Q: What surface does this nanobody cover on its target, a Listeriaceae protein with a serine aminopeptidase S33 domain?
Target: MERVTFKNEAGLSLVGHFYAAPSKSIVIMTHGFLSNKSSSGRFDSFALKLQQNGYNVLTYDCGGYGESDDTAIHFDKQVTDLQAAKQFSQSLGMERFAYWGHSLGGRLSLACYQDDIDTMVLTGPVTGAIFYQHVDYFSQEQITQCECNGSMIFYVDDPWRSEIVLDKQMLTDFDTMDQQATLAGVHCPVLIIHGTKGALEQELAQITKQGLNLFPEGSKLIELDGADHGFMEQLDEIETLGLHWLHQQFALQ
Starting nanobody: QVQLVESGGGLVQAGGSLRLSCAASGSNFRRYEIGWYRQAPGKQRDFLAVISNRGSAQYADSVKGRFTISRDNAKNTAYLQMNSLKVEDTAVYYCAAESGLPDSKYYWGQGTQVTVSS

Here is the predicted structure of the unmutated complex.
Amino acid sequence: MERVTFKNEAGLSLVGHFYAAPSKSIVIMTHGFLSNKSSSGRFDSFALKLQQNGYNVLTYDCGGYGESDDTAIHFDKQVTDLQAAKQFSQSLGMERFAYWGHSLGGRLSLACYQDDIDTMVLTGPVTGAIFYQHVDYFSQEQITQCECNGSMIFYVDDPWRSEIVLDKQMLTDFDTMDQQATLAGVHCPVLIIHGTKGALEQELAQITKQGLNLFPEGSKLIELDGADHGFMEQLDEIETLGLHWLHQQFALQ
Amino acid sequence: QVQLVESGGGLVQAGGSLRLSCAASGSNFRRYEIGWYRQAPGKQRDFLAVISNRGSAQYADSVKGRFTISRDNAKNTAYLQMNSLKVEDTAVYYCAAESGLPDSKYYWGQGTQVTVSS
Repeated sequence: MERVTFKNEAGLSLVGHFYAAPSKSIVIMTHGFLSNKSSSGRFDSFALKLQQNGYNVLTYDCGGYGESDDTAIHFDKQVTDLQAAKQFSQSLGMERFAYWGHSLGGRLSLACYQDDIDTMVLTGPVTGAIFYQHVDYFSQEQITQCECNGSMIFYVDDPWRSEIVLDKQMLTDFDTMDQQATLAGVHCPVLIIHGTKGALEQELAQITKQGLNLFPEGSKLIELDGADHGFMEQLDEIETLGLHWLHQQFALQ
Repeated sequence: QVQLVESGGGLVQAGGSLRLSCAASGSNFRRYEIGWYRQAPGKQRDFLAVISNRGSAQYADSVKGRFTISRDNAKNTAYLQMNSLKVEDTAVYYCAAESGLPDSKYYWGQGTQVTVSS
């Protein structure tokens, strides 16, 4: 694993971890909301396993997260970050591309589909609009700051930063996703893995089921009994399922 | 960013009841989903119950009808009411918090011992 840096479209320095393998095939891993390139250790485990099986892996911090330069986050900025990660992978000599996304990173993967993305593996993905009542998730002080200043501070226990700044646009990004338009643009097979435990994951799974017929031919939904949105008790199972899928849809030559 | 402390464990006779508490500090409690788990010596950790930030509850089949999870957001506390206790309920009981937002972190309490005697 090598620490790397690259620029996004806005000129921000993004930090990633590159897991080199002898092939020219790469899996680009995109973290979720209020997270980082480790994805609470999930991506550290997955990236090592995929590297040992001949796939290059890039994990990266979006702008405003982890070790990357500061910015107020919202969805459209993170789209440009994944685009920059793919361009950086091309500059490393990569020729074939797959996406791996967790949670909001799954939505980013779907939104950033291009004709040269051969497949995706998505865990607990956001695949359609999800409504949050903001008073259930943010303090009145945070909501007031957002109304007055256009952004709010969310405190995290990340080793590289203690704060993530949310643009007020981020608050509406979740409930304005157009599922049909997003999925109509995707033309590669997608493996979707959902858990069955906890209100968040159950809602995300239900949203995926409502739109399942919109996914491209060859796509598959797997539900892991007893898994929640973190999947922390099922990492080995996800690695096995993901590798099997990549060997079928993203075979090394 | 949240710290959890369990309390209310102890020794109880079979058929009795016990109420566990999970007190949270450090950040906005009401955004977290709170779960209860247990682990007996030499066994895997078992899921028992989870309560969403809005109060919706889900239970493992092994405890449904005997255990009730609840929360009091004003007191930053979640509860597990355990009725009709059996010797096989003897374990260390843990609470856990998940953000309820698309984030991946679990925060665990230190655990509290429950011992059910015949």

A: A patch of loops, short helical stretches and strand, with aromatic F33, Y137 and F154 alongside charged R42, D136, D157, K197 and D228. Numbering runs sequentially along each chain, without an antibody scheme. All structures and binding effects here are predicted from modelled interfaces, not measured.

Q: Suppose the binder gets S99D and P102G, both in CDR3. What happens to binding?

A: Predicted binding increases, making this mutant the incumbent. Position 99 has no steady contact either way. Proline lay against the target's F33 and F174, with a backbone hydrogen bond to F33; glycine's backbone bonds instead to the target's S103 and H229. The binder's D103 also gains bonds to target S40 and R42. Added flexibility may let the loop resettle, though neither swap is tested alone.

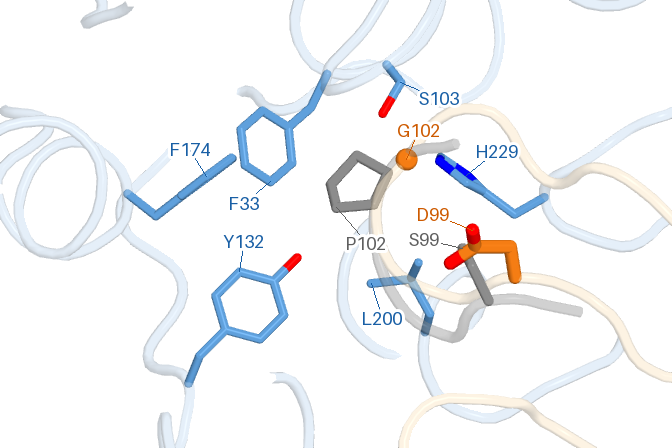
P102G and S99D near target F33, S103, F174 and H229, with old side chains gray, new ones orange and target residues blue. Dashes in these pictures mark polar contacts in a single prediction; the text follows the consensus of the predictions, so the two can differ.

Q: Would R31N in CDR1 with D103Q in CDR3 make it better or worse?

A: Worse, by prediction. Asparagine keeps arginine's contact with target F154 but loses Y137 and a backbone bond to D136. Aspartate had a salt bridge to target R42 and hydrogen bonds to S35, S39 and S40, whereas neutral glutamine only grazes S40 and V156. Losing that polar network is a plausible cost.

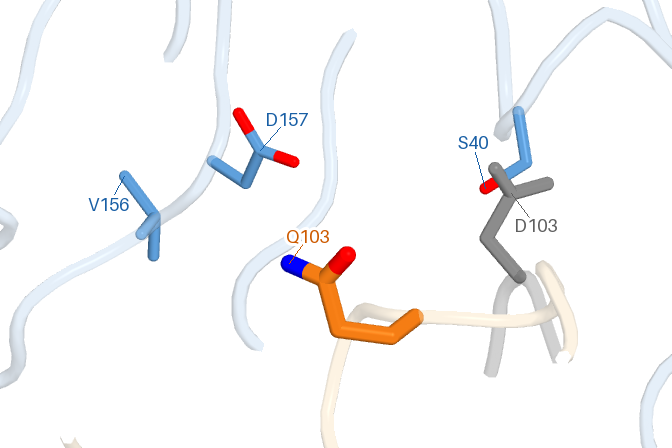
D103Q near target S40, V156 and D157, with the old binder laid onto the new pose.

Q: What affinity change is expected for R30M in CDR1 with S104T in CDR3?

A: A predicted decrease. Methionine still rests against target D136 but cannot make arginine's hydrogen bond to the V135 backbone. Threonine touches target G230 where serine touched H229. Either change could be responsible.

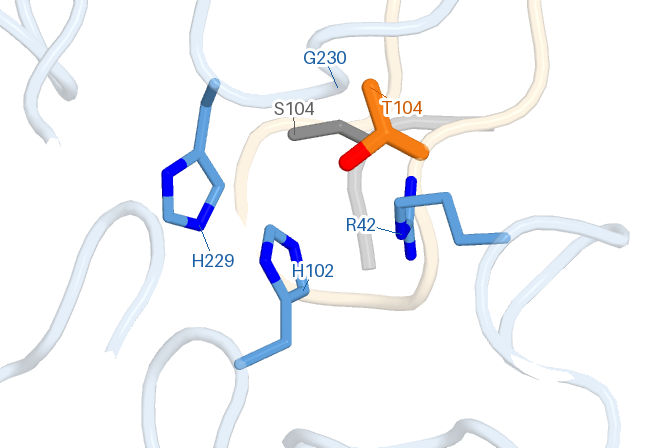
S104T beside target R42, H102, H229 and G230.

Q: If R31V and S104Y go in, how does binding respond?

A: It drops in the model. Valine retains target Y137 and F154 but not the backbone bond to D136. Tyrosine spreads across target D228, H229 and G230, yet the binder's E98 loses its bond to the G230 backbone. The ring may be displacing a useful interaction.

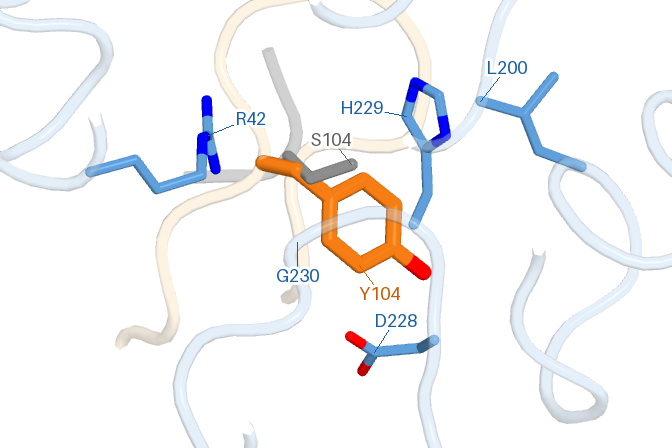
S104Y among target R42, D228, H229 and G230.

Q: Is E33Q in CDR1 with Y106I in CDR3 better or worse?

A: Far worse, computationally: no reliable binding arrangement emerges, so there are no new contacts to read. Glutamate had hydrogen-bonded to the backbone of target A199 and L200, and a charged carboxylate generally accepts such bonds more strongly than an amide. Tyrosine had bonded to target D228 and leaned on M232.

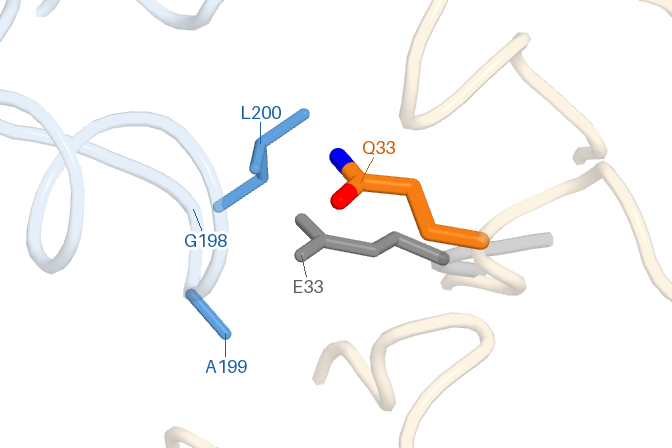
E33Q beside target G198, A199 and L200.

Q: What is expected of N28I in CDR1, with G100T and Y106L in CDR3?

A: An increase in predicted affinity, and all three carry into a new incumbent. Isoleucine trades a hydrogen bond to the target's Y137 backbone for contact with F138 and S139. Threonine settles against target L200, which glycine only brushed. Leucine gives up tyrosine's bond to D228, so that bond looks dispensable. Added nonpolar contact may explain the gain.

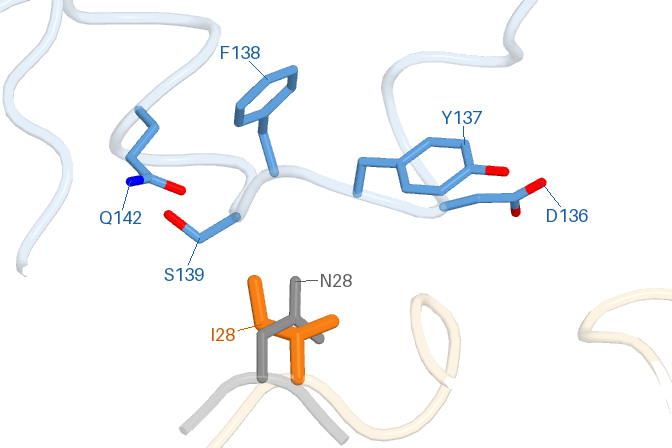
N28I near target Y137, F138 and S139.

Q: Take E33Y, V50I in CDR2 and L101I in CDR3. What happens?

A: Predicted binding falls sharply, with no dependable placement. Tyrosine removes the carboxylate that bonded to target A199 and L200. Valine had only skimmed target K197 and G198, while leucine sat among F33, L34, Y137, F138 and F154. Both mutants lacking the binder's E33 fare this way, which makes that loss a suspect without proving it.

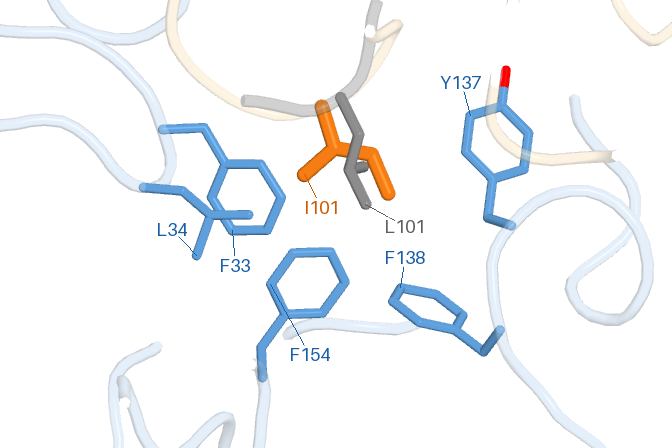
L101I among target F33, L34, Y137, F138 and F154.

Q: Would N53F in CDR2, with L101T and L106H, help or hurt?

A: The prediction is that they hurt. Phenylalanine replaces a hydrogen bond to target Y137 with contact on D136, and histidine restores a bond to D228. Threonine hardly reaches target F33 and L34; it is probably too small and polar for leucine's hydrophobic pocket.

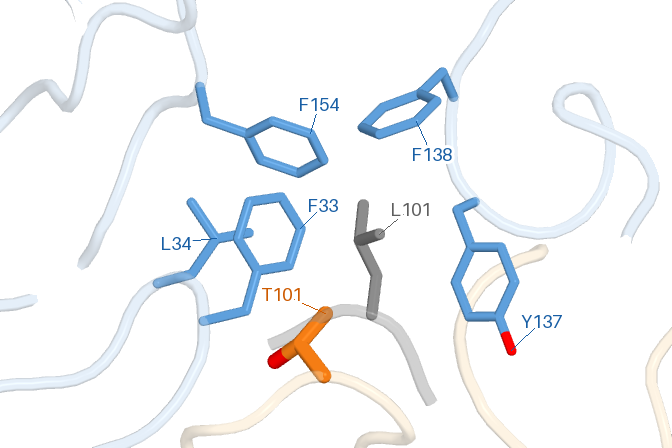
L101T with target F33, L34, Y137, F138 and F154.

Q: How should affinity change with L101F and G102N?

A: No predicted change to speak of, so the incumbent stays. Phenylalanine keeps target F33, Y137 and F138, exchanging L34 and F154 for Y132. Asparagine, like glycine in the incumbent, makes only glancing contact. The pocket seems to accept another sizeable hydrophobic group.

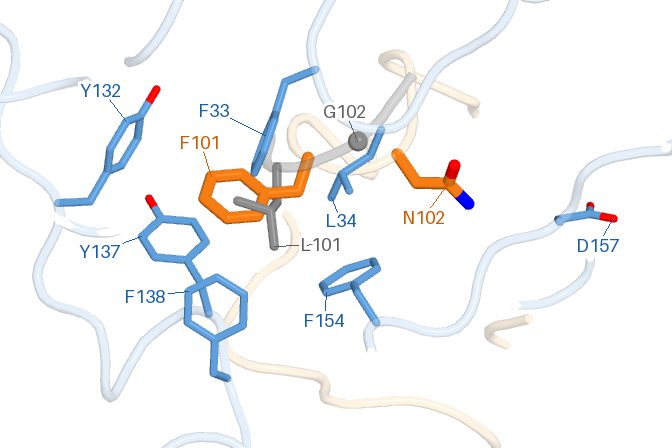
L101F and G102N near target F33, Y132, Y137, F138 and D157.

Q: What happens to binding with T100M and L101Y?

A: Modelled binding decreases. Methionine meets target L200, as threonine did. Tyrosine lies against target Y132, Y137 and L200, leaving F33, L34, F138 and F154. Its hydroxyl may suit the pocket poorly, or methionine may push it aside.

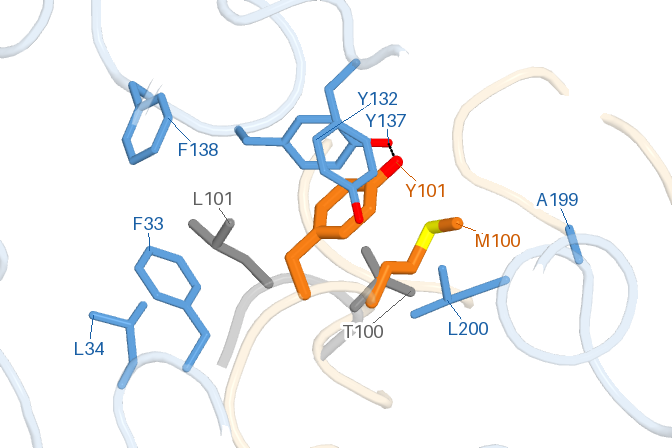
L101Y and T100M near target F33, Y132, Y137 and L200.

Q: Better or worse with R31H and L101D?

A: Much worse in prediction, and the complex cannot be modelled with confidence. Arginine had touched target D136, Y137 and F154. Aspartate would put a charge among the hydrophobic residues that surrounded leucine, which is probably costly, although histidine may contribute.

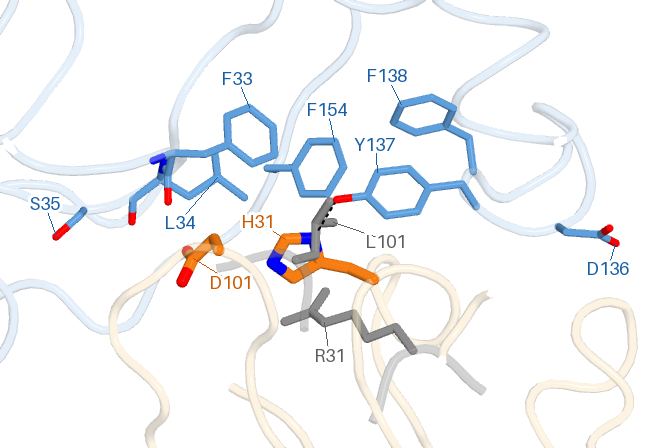
L101D and R31H near target F33, D136, Y137 and F154.

Q: What is the expected change for T100F, L101P and S104Y?

A: Lower computed affinity. Phenylalanine extends from target L200 to Y132 and Y137, but proline retains only F33 and Y137 of leucine's pocket. Tyrosine covers target D228 through G230, without serine's hydrogen bond to H229. The binder's E98 also loses its bonds to the H229 and G230 backbone, echoing the earlier S104Y mutant.

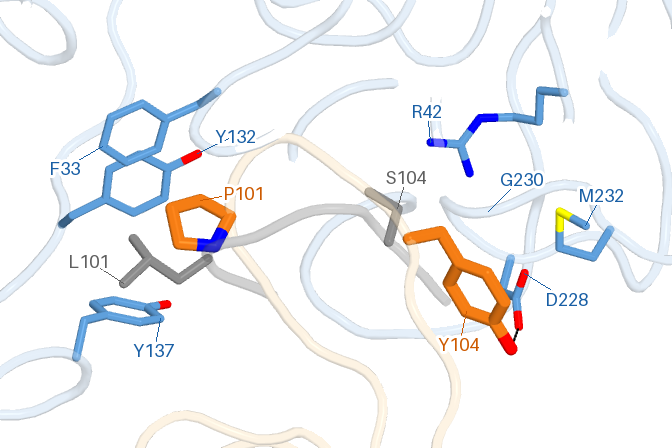
L101P and S104Y near target F33, Y137, D228 and G230.

Q: Suppose R31Y, N53S and L106G go in. What does binding do?

A: It is predicted to fall steeply, with no trustworthy pose. The old arginine and asparagine both engaged the target's D136–Y137 stretch, while leucine was only lightly against D228. Disturbing that stretch from two loops may matter, but the swaps cannot be separated.

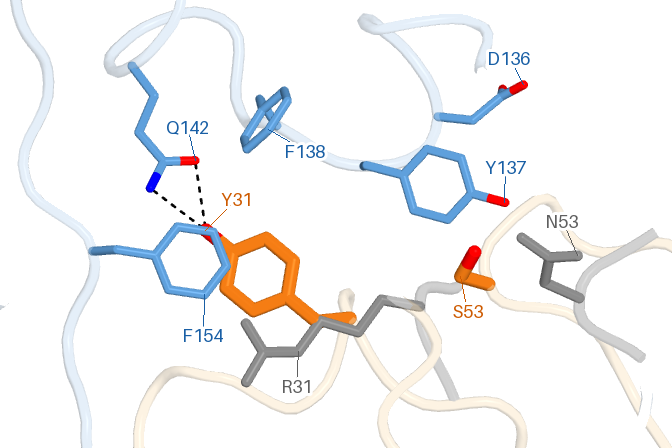
R31Y and N53S near target D136, Y137 and F154.

Q: Would I28N with S104G be better or worse?

A: Better, as modelled, and this becomes the incumbent. The starting asparagine returns, regaining its bond to the target's Y137 backbone in place of contact with F138 and S139. Glycine loses serine's bond to target H229, but the binder's D103 now nestles against R42, and its N53 and R54 gain contact with D136. The binder's R31 loosens from Y137 and F154. Removing a side chain may give CDR3 room to settle.

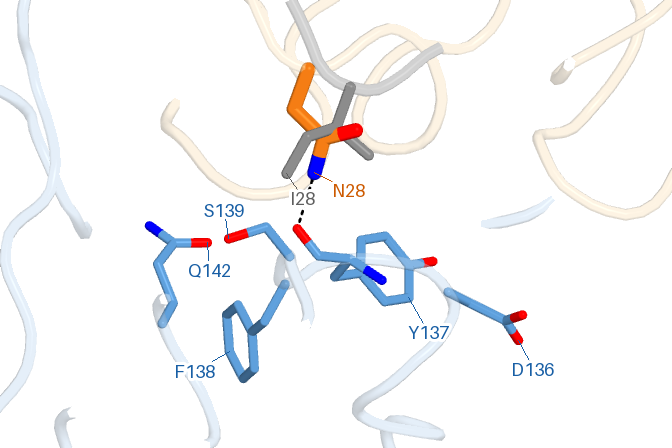
I28N near target D136, Y137, F138 and S139.

Q: What affinity change is expected for R31T with S52N in CDR2?

A: A large predicted decrease. Threonine sits against target Y137 and F154, which arginine now only brushed, and position 52 grazes A199 either way. However, the binder's E33 loses contact with A199 and its bond to the L200 backbone, and its N28 shifts from Y137 to F154 and Y155. Weakened anchoring at E33 may contribute, though these local contacts hardly explain so large a drop.

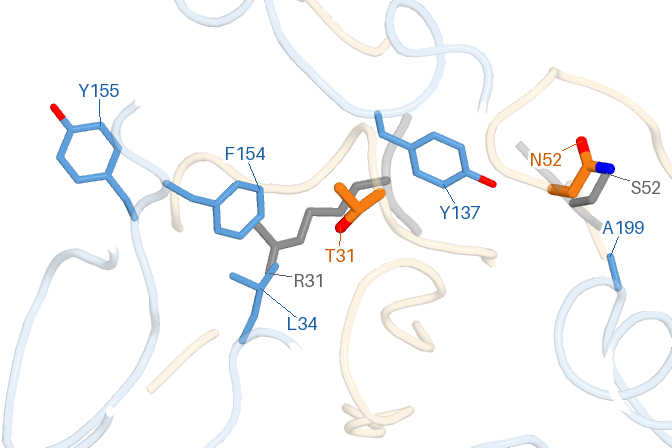
R31T and S52N near target Y137, F154, Y155 and A199.

Q: Which design is best overall?

A: The incumbent carrying S99D, G100T, P102G, S104G and Y106L. It is predicted to bind far better than the start, with a confidently modelled interface.
Final nanobody: QVQLVESGGGLVQAGGSLRLSCAASGSNFRRYEIGWYRQAPGKQRDFLAVISNRGSAQYADSVKGRFTISRDNAKNTAYLQMNSLKVEDTAVYYCAAEDTLGDGKLYWGQGTQVTVSS

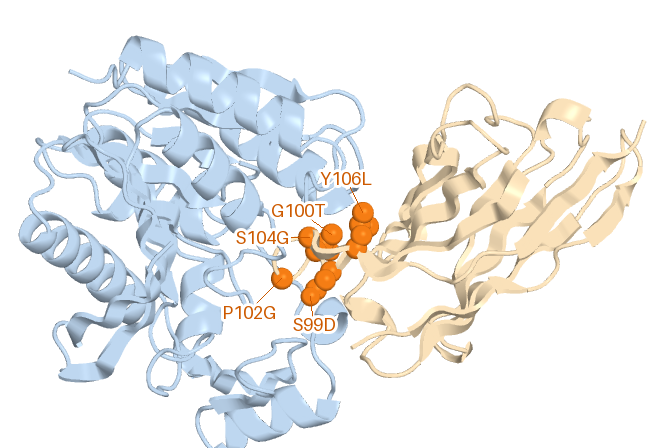
The final complex, with the target pale blue, the binder pale orange and side chains that differ from the start as orange spheres.

Q: What does this target want from a binder?

A: The predictions favor leucine at binder position 101, or possibly phenylalanine, filling the pocket around target F33, Y137 and F138, with T100 against target L200. They favor two acidic anchors: E33 for the target's A199–L200 backbone, and D103 for its R42 and nearby serines. Glycines at binder 102 and 104 accompany the gains. Around this core, the binder's N28, N53 and R54 hold target D136 and Y137, F47 and Q58 meet K197, E98 bonds to the H229–G230 backbone, and K105 pairs with D157.

They disfavor polar, charged or proline residues at binder 101, bulk at 104, and replacing either acidic anchor. Every mutant replacing the binder's R31 also does worse, though its light final contacts do not explain why. Since swaps always come in combination, these preferences remain inferences.